# A minibinder against a DUF3800 domain

The target was a DUF3800 domain-containing protein from the Microgenomates group, possibly a single domain of a longer chain. Its site was largely helical, with a strand and loops alongside, and mixed nonpolar side chains with polar and charged ones.

Target sequence: MTKKLYCYVDETGQDTEGDIFIVSVVVPKDRDTLLSYLEQVEIRSGKGKFKWGRARPVKRLSYLKTVLSQKKFPFKIYYSLYKNTKEYKTLTILTIAKTVQSIPVYKQYKFMIYVDGLGEKDQRFYGAQLHQLNIPSRRIKGIKRDESNALIRFADSMCGFLRDLTESKGKDKELQSLYKVAVKNSLLIKI

Starting binder, 64 residues: MEISDATDEQIEEFLKLASPEEQAYIRKLLKHNGFPFRQIKKAGLGVTLEQFRNFVIAARKHDQ

Structure prediction before any mutation:
Amino acid sequence: MTKKLYCYVDETGQDTEGDIFIVSVVVPKDRDTLLSYLEQVEIRSGKGKFKWGRARPVKRLSYLKTVLSQKKFPFKIYYSLYKNTKEYKTLTILTIAKTVQSIPVYKQYKFMIYVDGLGEKDQRFYGAQLHQLNIPSRRIKGIKRDESNALIRFADSMCGFLRDLTESKGKDKELQSLYKVAVKNSLLIKI
Amino acid sequence: MEISDATDEQIEEFLKLASPEEQAYIRKLLKHNGFPFRQIKKAGLGVTLEQFRNFVIAARKHDQ
Repeated sequence: MTKKLYCYVDETGQDTEGDIFIVSVVVPKDRDTLLSYLEQVEIRSGKGKFKWGRARPVKRLSYLKTVLSQKKFPFKIYYSLYKNTKEYKTLTILTIAKTVQSIPVYKQYKFMIYVDGLGEKDQRFYGAQLHQLNIPSRRIKGIKRDESNALIRFADSMCGFLRDLTESKGKDKELQSLYKVAVKNSLLIKI
Repeated sequence: MEISDATDEQIEEFLKLASPEEQAYIRKLLKHNGFPFRQIKKAGLGVTLEQFRNFVIAARKHDQ
């Protein structure tokens, strides 16, 4: 019986024309319980289902502070930051591969990988490329706009948060404090 | 030969076996910060030089 792990992937920064590109991968320990919890936090914070950039700053920060400060619904977030490159698909695929490799005994899992906005042609391509990188049993699926869920919205929020942090260049103490806490608690891992 | 075991010189010689067009593309990518070649080598994913060539060439063809 093969155990499954779920990865929810989003990226940001294509609009910077190669200046910055960030890929975030959310890996829940228990998918369904984290999903339900995230839905509750979306409501309580007032962030709702808005993308990070469309949510009001106080509400989206409340959302992330709540999620990143609790331990009852465990997860890991892996991310990579790339500069001066437009190789978006290749770098997304590599970030996925590095995430999988970082998971202890990863060869014992089948990885269910969901990528925001990935079309069917790209799904087959991503699968083939992960095979070339020796990633074992996996399945790649795109998440369409009408299939959005709280886990992919969490990945979106992490991308937006990390981008805001990076672009603030250390001048936003609140973002910096939240980042340090997430790293200290081993919830956020740079790869 | 795996990428993790190859010297930069061995990798360069392997890349010269590709077509001139493919060589130009791969060399362009090698100059980019964060290009996956060195990250794959460092990460120890067990990727061979042939697998890497196939990875890069497939990426180029997909974008065309």

All structures and outcomes here came from computation rather than measurement, and real binding may differ. Positions up to 64 refer to the binder, and higher ones to the target. Each variant was compared with the reference, the best design up to that point.

## Contacts along helices 3 and 4

P36->K, G44->S and N54->R, applied together to the starting binder, yielded a looser predicted binder. P36 in helix 3 had rested on the target's T90 and L94, while loop residue G44 and helix 4 residue N54 only grazed the site. Lysine may have suited that partly nonpolar patch poorly, but the variant could not be placed reliably, and no single cause emerged.

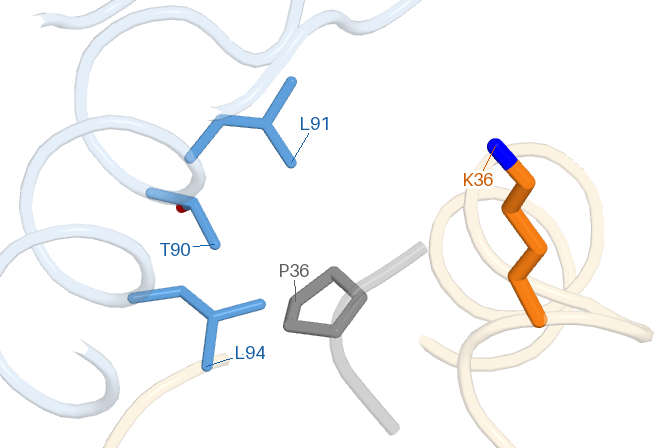
P36->K near target T90, L91 and L94, with the variant laid onto the earlier pose; old side chains are gray, new ones orange and target residues blue. Here and below, any dashes link polar atoms that lie close in one sampled model; the text counts only contacts that most of the models share.

When P36->F and F55->H were introduced, the modelled complex was far weaker. F55 in helix 4 had packed against T90, Q129, Q132 and L133, its backbone hydrogen-bonding to Q129. A smaller, polar ring there, or added bulk at 36, could explain why no dependable pose remained.

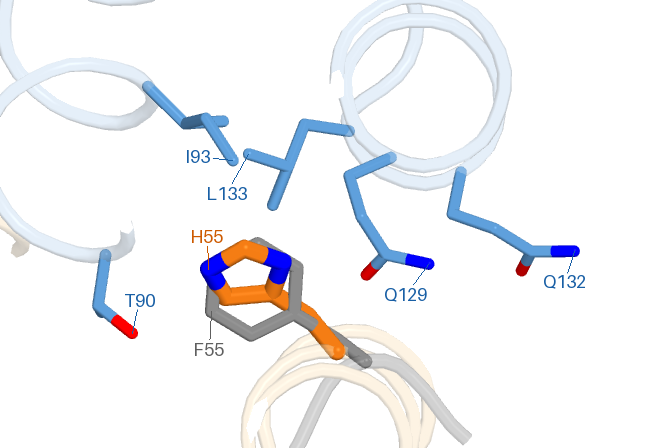
F55->H beside target T90, I93, Q129, Q132 and L133.

The predicted interface after F55->Y and H62->V was much less stable. H62, further along helix 4, had hydrogen-bonded to K89 and D122 and lain against K121 and F125. Valine cannot form those side-chain bonds, and tyrosine brought a hydroxyl to a packing position. The binding geometry became uncertain.

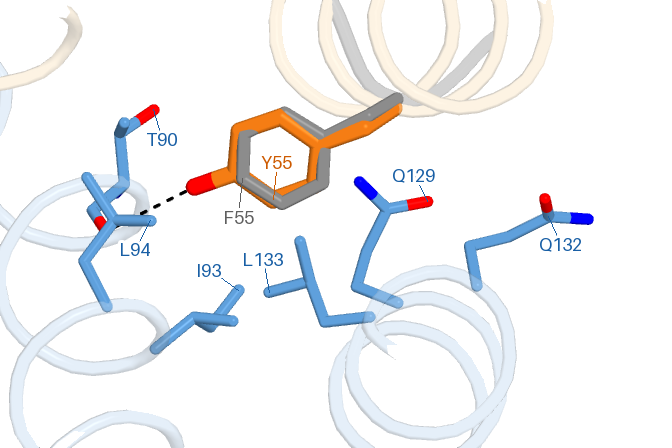
F55->Y among target T90, I93, L94, Q129, Q132 and L133.

Q39->L with Q51->T yielded a binder expected to be far looser. Q39 in helix 3 had packed on L94 and hydrogen-bonded to K98, while Q51 in helix 4 bonded to N134. Leucine lacks the amide and threonine the reach, so both bonds may have gone, although the model settled on no clear pose.

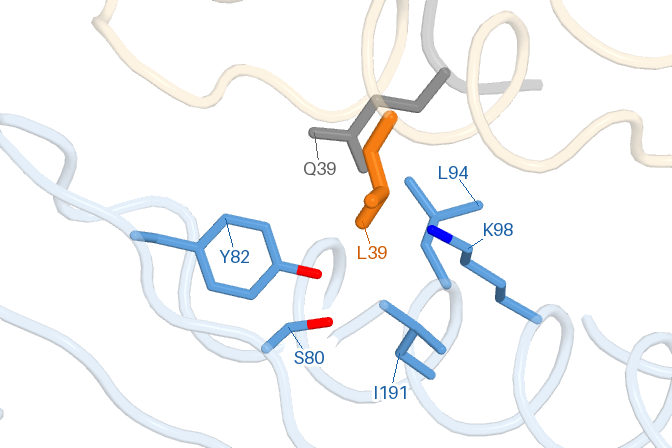
Q39->L near target S80, Y82, L94, K98 and I191.

With Q39->E, A43->V and H62->F, the computed complex was weaker and its arrangement unresolved. Glutamate could in principle pair with K98, but phenylalanine removed the bonding groups at 62, and valine added bulk where the backbone of A43 had bonded to Q101. These effects could not be separated.

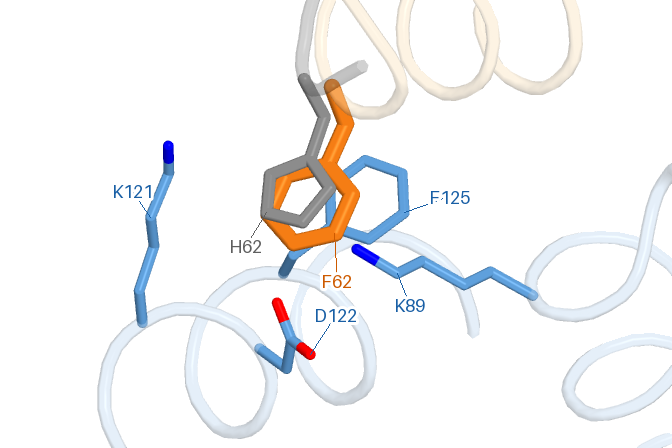
H62->F beside target K89, K121, D122 and F125.

## The binder's loops and the face of helix 4

The modelled interface after L29->H was more stable, and this variant became the reference. Leucine in this loop had merely leaned on E87, whereas histidine hydrogen-bonded to it, a plausibly better match for a carboxylate. Q39 also gained packing on Y82.

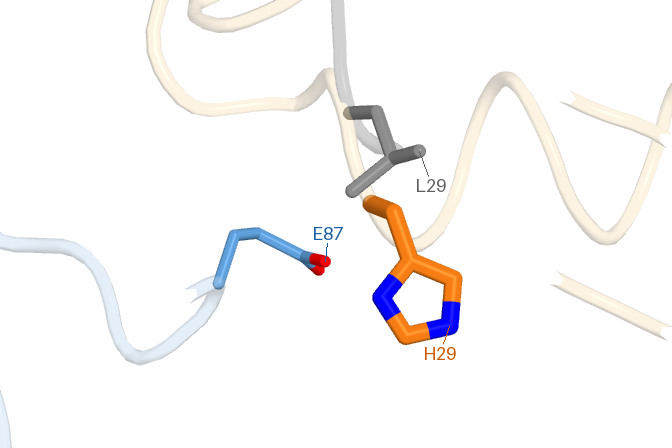
L29->H next to target E87.

F55->Q and A59->F, applied to the new reference, yielded a far looser predicted binder with no trustworthy pose. Glutamine gave up a ring that by then also touched I93. A59, one helical turn away, had only brushed T90, F125 and Q129, and a ring there either crowded the site or failed to compensate.

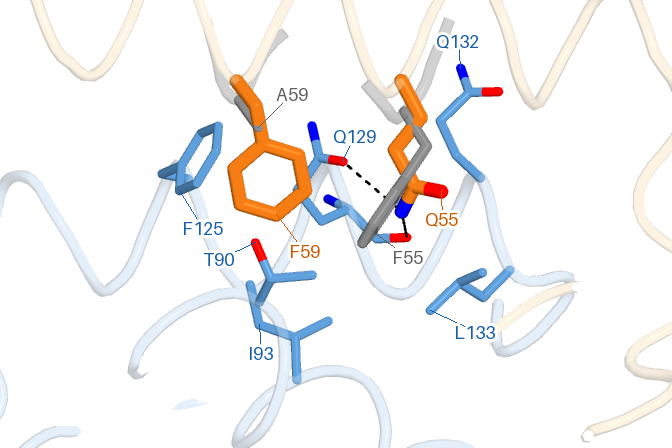
F55->Q and A59->F facing target T90, I93, F125, Q129, Q132 and L133.

When A18->M and A58->G were introduced, the predicted complex was tighter, and both were carried forward. Loop position 18 had no lasting target contact before or after, and G58 in helix 4 skimmed F125 and Q129 as alanine had. Packing was actually lost between Q39 and Y82, I40 and L94, and F55 and I93, so the contacts did not explain the gain.

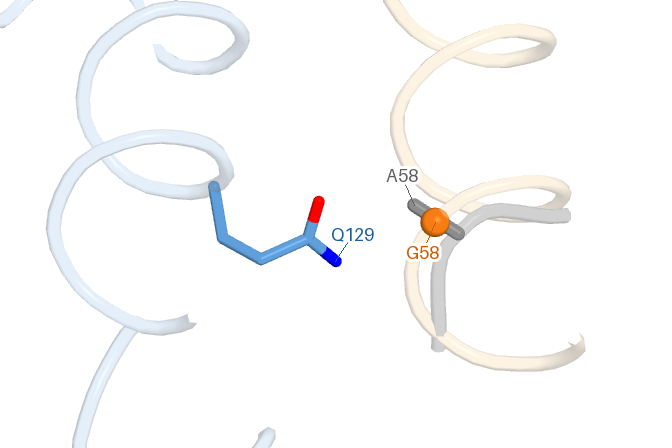
A58->G near target Q129.

The interface after V47->Q and F55->W was predicted to be much less stable. Loop residue V47 and F55 had both packed on L133. Glutamine made one partner polar and tryptophan enlarged the other, and either may have spoiled the fit, since no convincing pose was found.

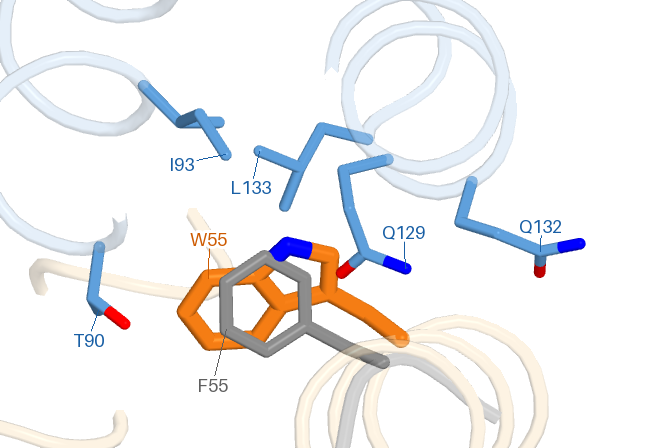
F55->W among target T90, I93, Q129, Q132 and L133.

## Around target E87 and T90

N33->W, P36->V and A43->S, all in helix 3, yielded a tighter predicted binder that became the reference. V36 kept proline's packing on T90, and position 33 still made no steady contact. S43 gave up alanine's packing on K98 and barely reached Q101. Elsewhere, H32 settled against E87 as H29 lost its bond to it, and the backbone bond to Q101 passed from L45 to G44. Valine and serine may have subtly reseated the helix, but no replacement could be credited individually.

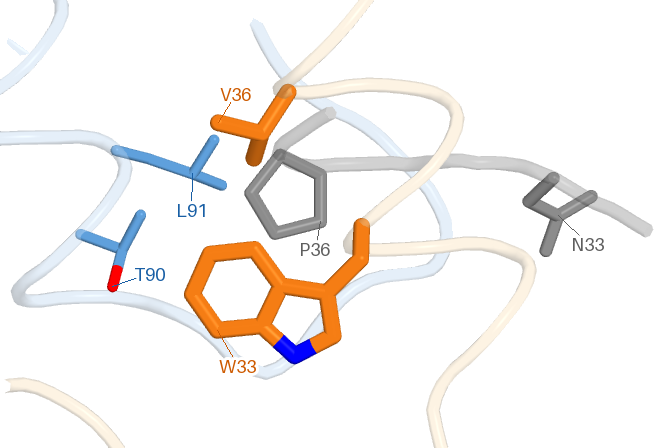
P36->V and N33->W near target T90 and L91.

Once F35->S and F55->E were introduced, the computed complex was far weaker and could not be positioned with confidence. F35 in helix 3 had covered Y82 and L91. The variant thus traded both packing rings for polar groups, probably leaving nonpolar target surface poorly covered.

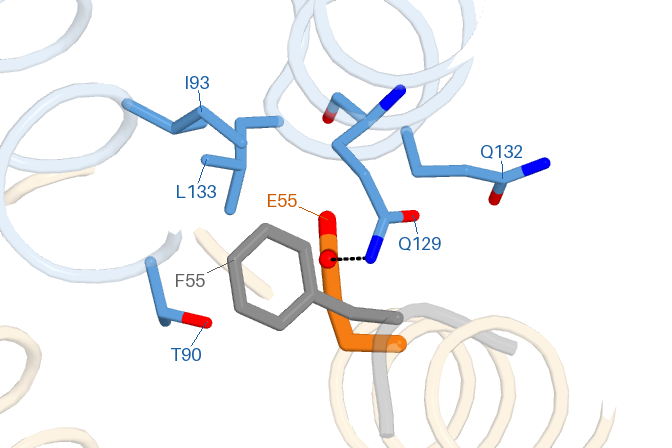
F55->E beside target T90, I93, Q129, Q132 and L133.

The modelled interface after H32->K and G58->H was about as stable as before, so the reference stood. K32 kept the packing on E87 and added a salt bridge, while H58 rested on A128 instead of skimming F125 and Q129. F35 also reached T85, and L45 reached K98. These additions brought no net benefit, perhaps because an exposed ion pair competes with water.

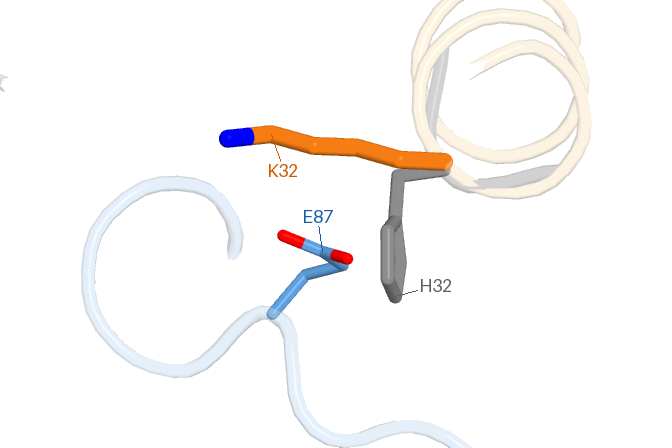
H32->K next to target E87, with the old binder laid onto the new pose.

F55->D, applied alone, yielded a far looser predicted binder without a reliable pose. This isolated position 55: a short, charged side chain presumably could not replace the ring against T90, I93, Q129, Q132 and L133, and would be costly to bury there.

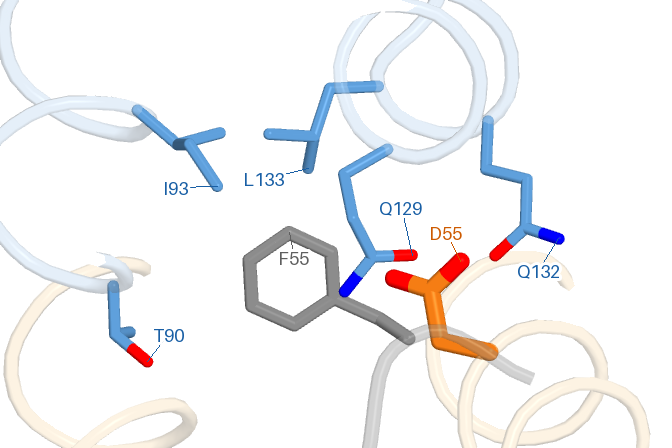
F55->D among target T90, I93, Q129, Q132 and L133.

When H32->F was introduced, the predicted complex was tighter, and the replacement was kept. Histidine had packed only on E87, but phenylalanine extended across T90 and L91 too. F35 lost its contact with L91, and V36 its contact with T90. One nonpolar ring apparently covered this patch better than those neighbors had.

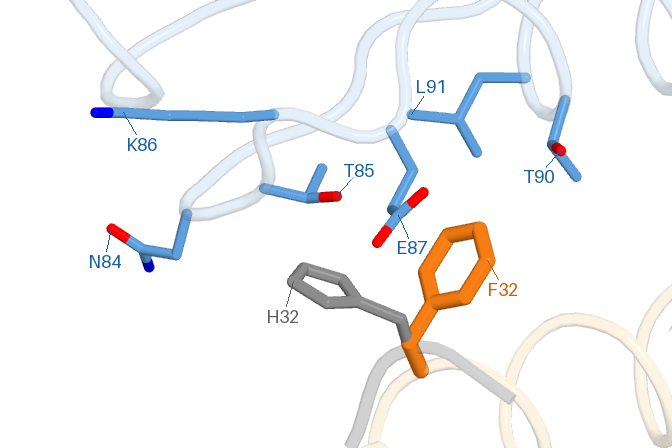
H32->F near target N84, T85, K86, E87, T90 and L91.

## Helix 1 and the adjoining loop

The interface after I11->V and S19->D was more stable in the model, and both were retained. Neither position 11 in helix 1 nor position 19 in the loop steadily touched the target, before or after. N54 gained a hydrogen bond to Q132, which suggested an indirect effect that the contacts could not trace.

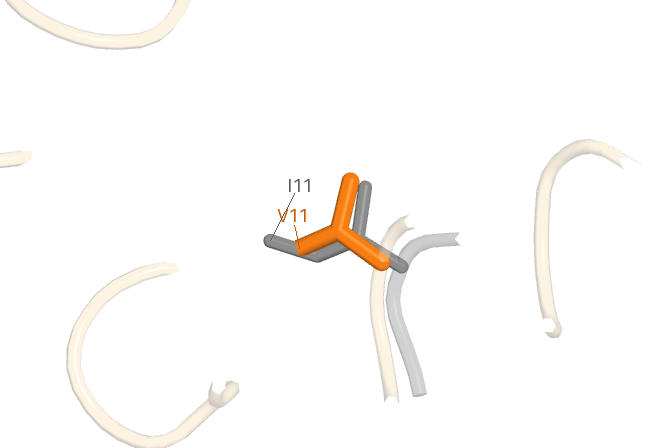
I11->V, with no target residue close enough to be drawn.

## What the target favored

This last variant was the best overall, predicted to bind far better than the starting design and with a confidently modelled interface.

Final binder: MEISDATDEQVEEFLKLMDPEEQAYIRKHLKFWGFVFRQIKKSGLGVTLEQFRNFVIGARKHDQ

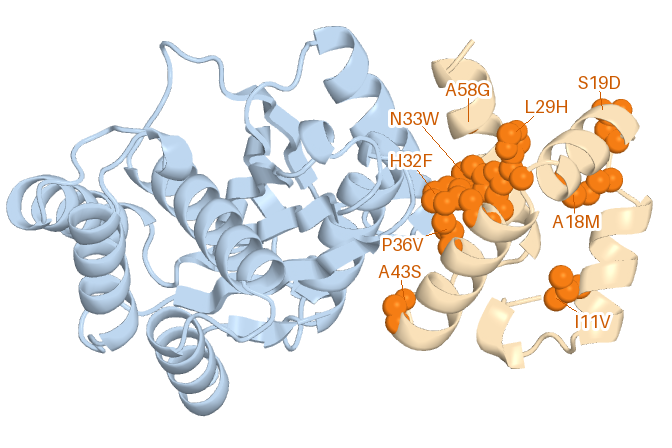
The final complex, with the target pale blue, the binder pale orange and side chains that differ from the start as orange spheres.

The predictions favored phenylalanine at binder position 55, against the target's T90, I93, Q129, Q132 and L133, and another at 32, spanning E87, T90 and L91. In the final model, W33 also packed on T90, F35 on Y82, and I40 and V47 on L133, all places suited to nonpolar side chains.

Around this packing, the favored designs kept hydrogen-bonding side chains: Q39 for K98, Q51 for N134, N54 for Q132, and H62 for K89 and D122. The backbone of loop residues 44 to 46 bonded to Q101 and N134. Binder D63 remained near the like-charged E87, and no alternative was tested.

Above all, the predictions argued against replacing F55. Every variant that did so fared far worse, although only aspartate was tried alone. Changes at 39, 51 and 62, and lysine or phenylalanine at 36, also looked unfavorable, but were only tested alongside other replacements.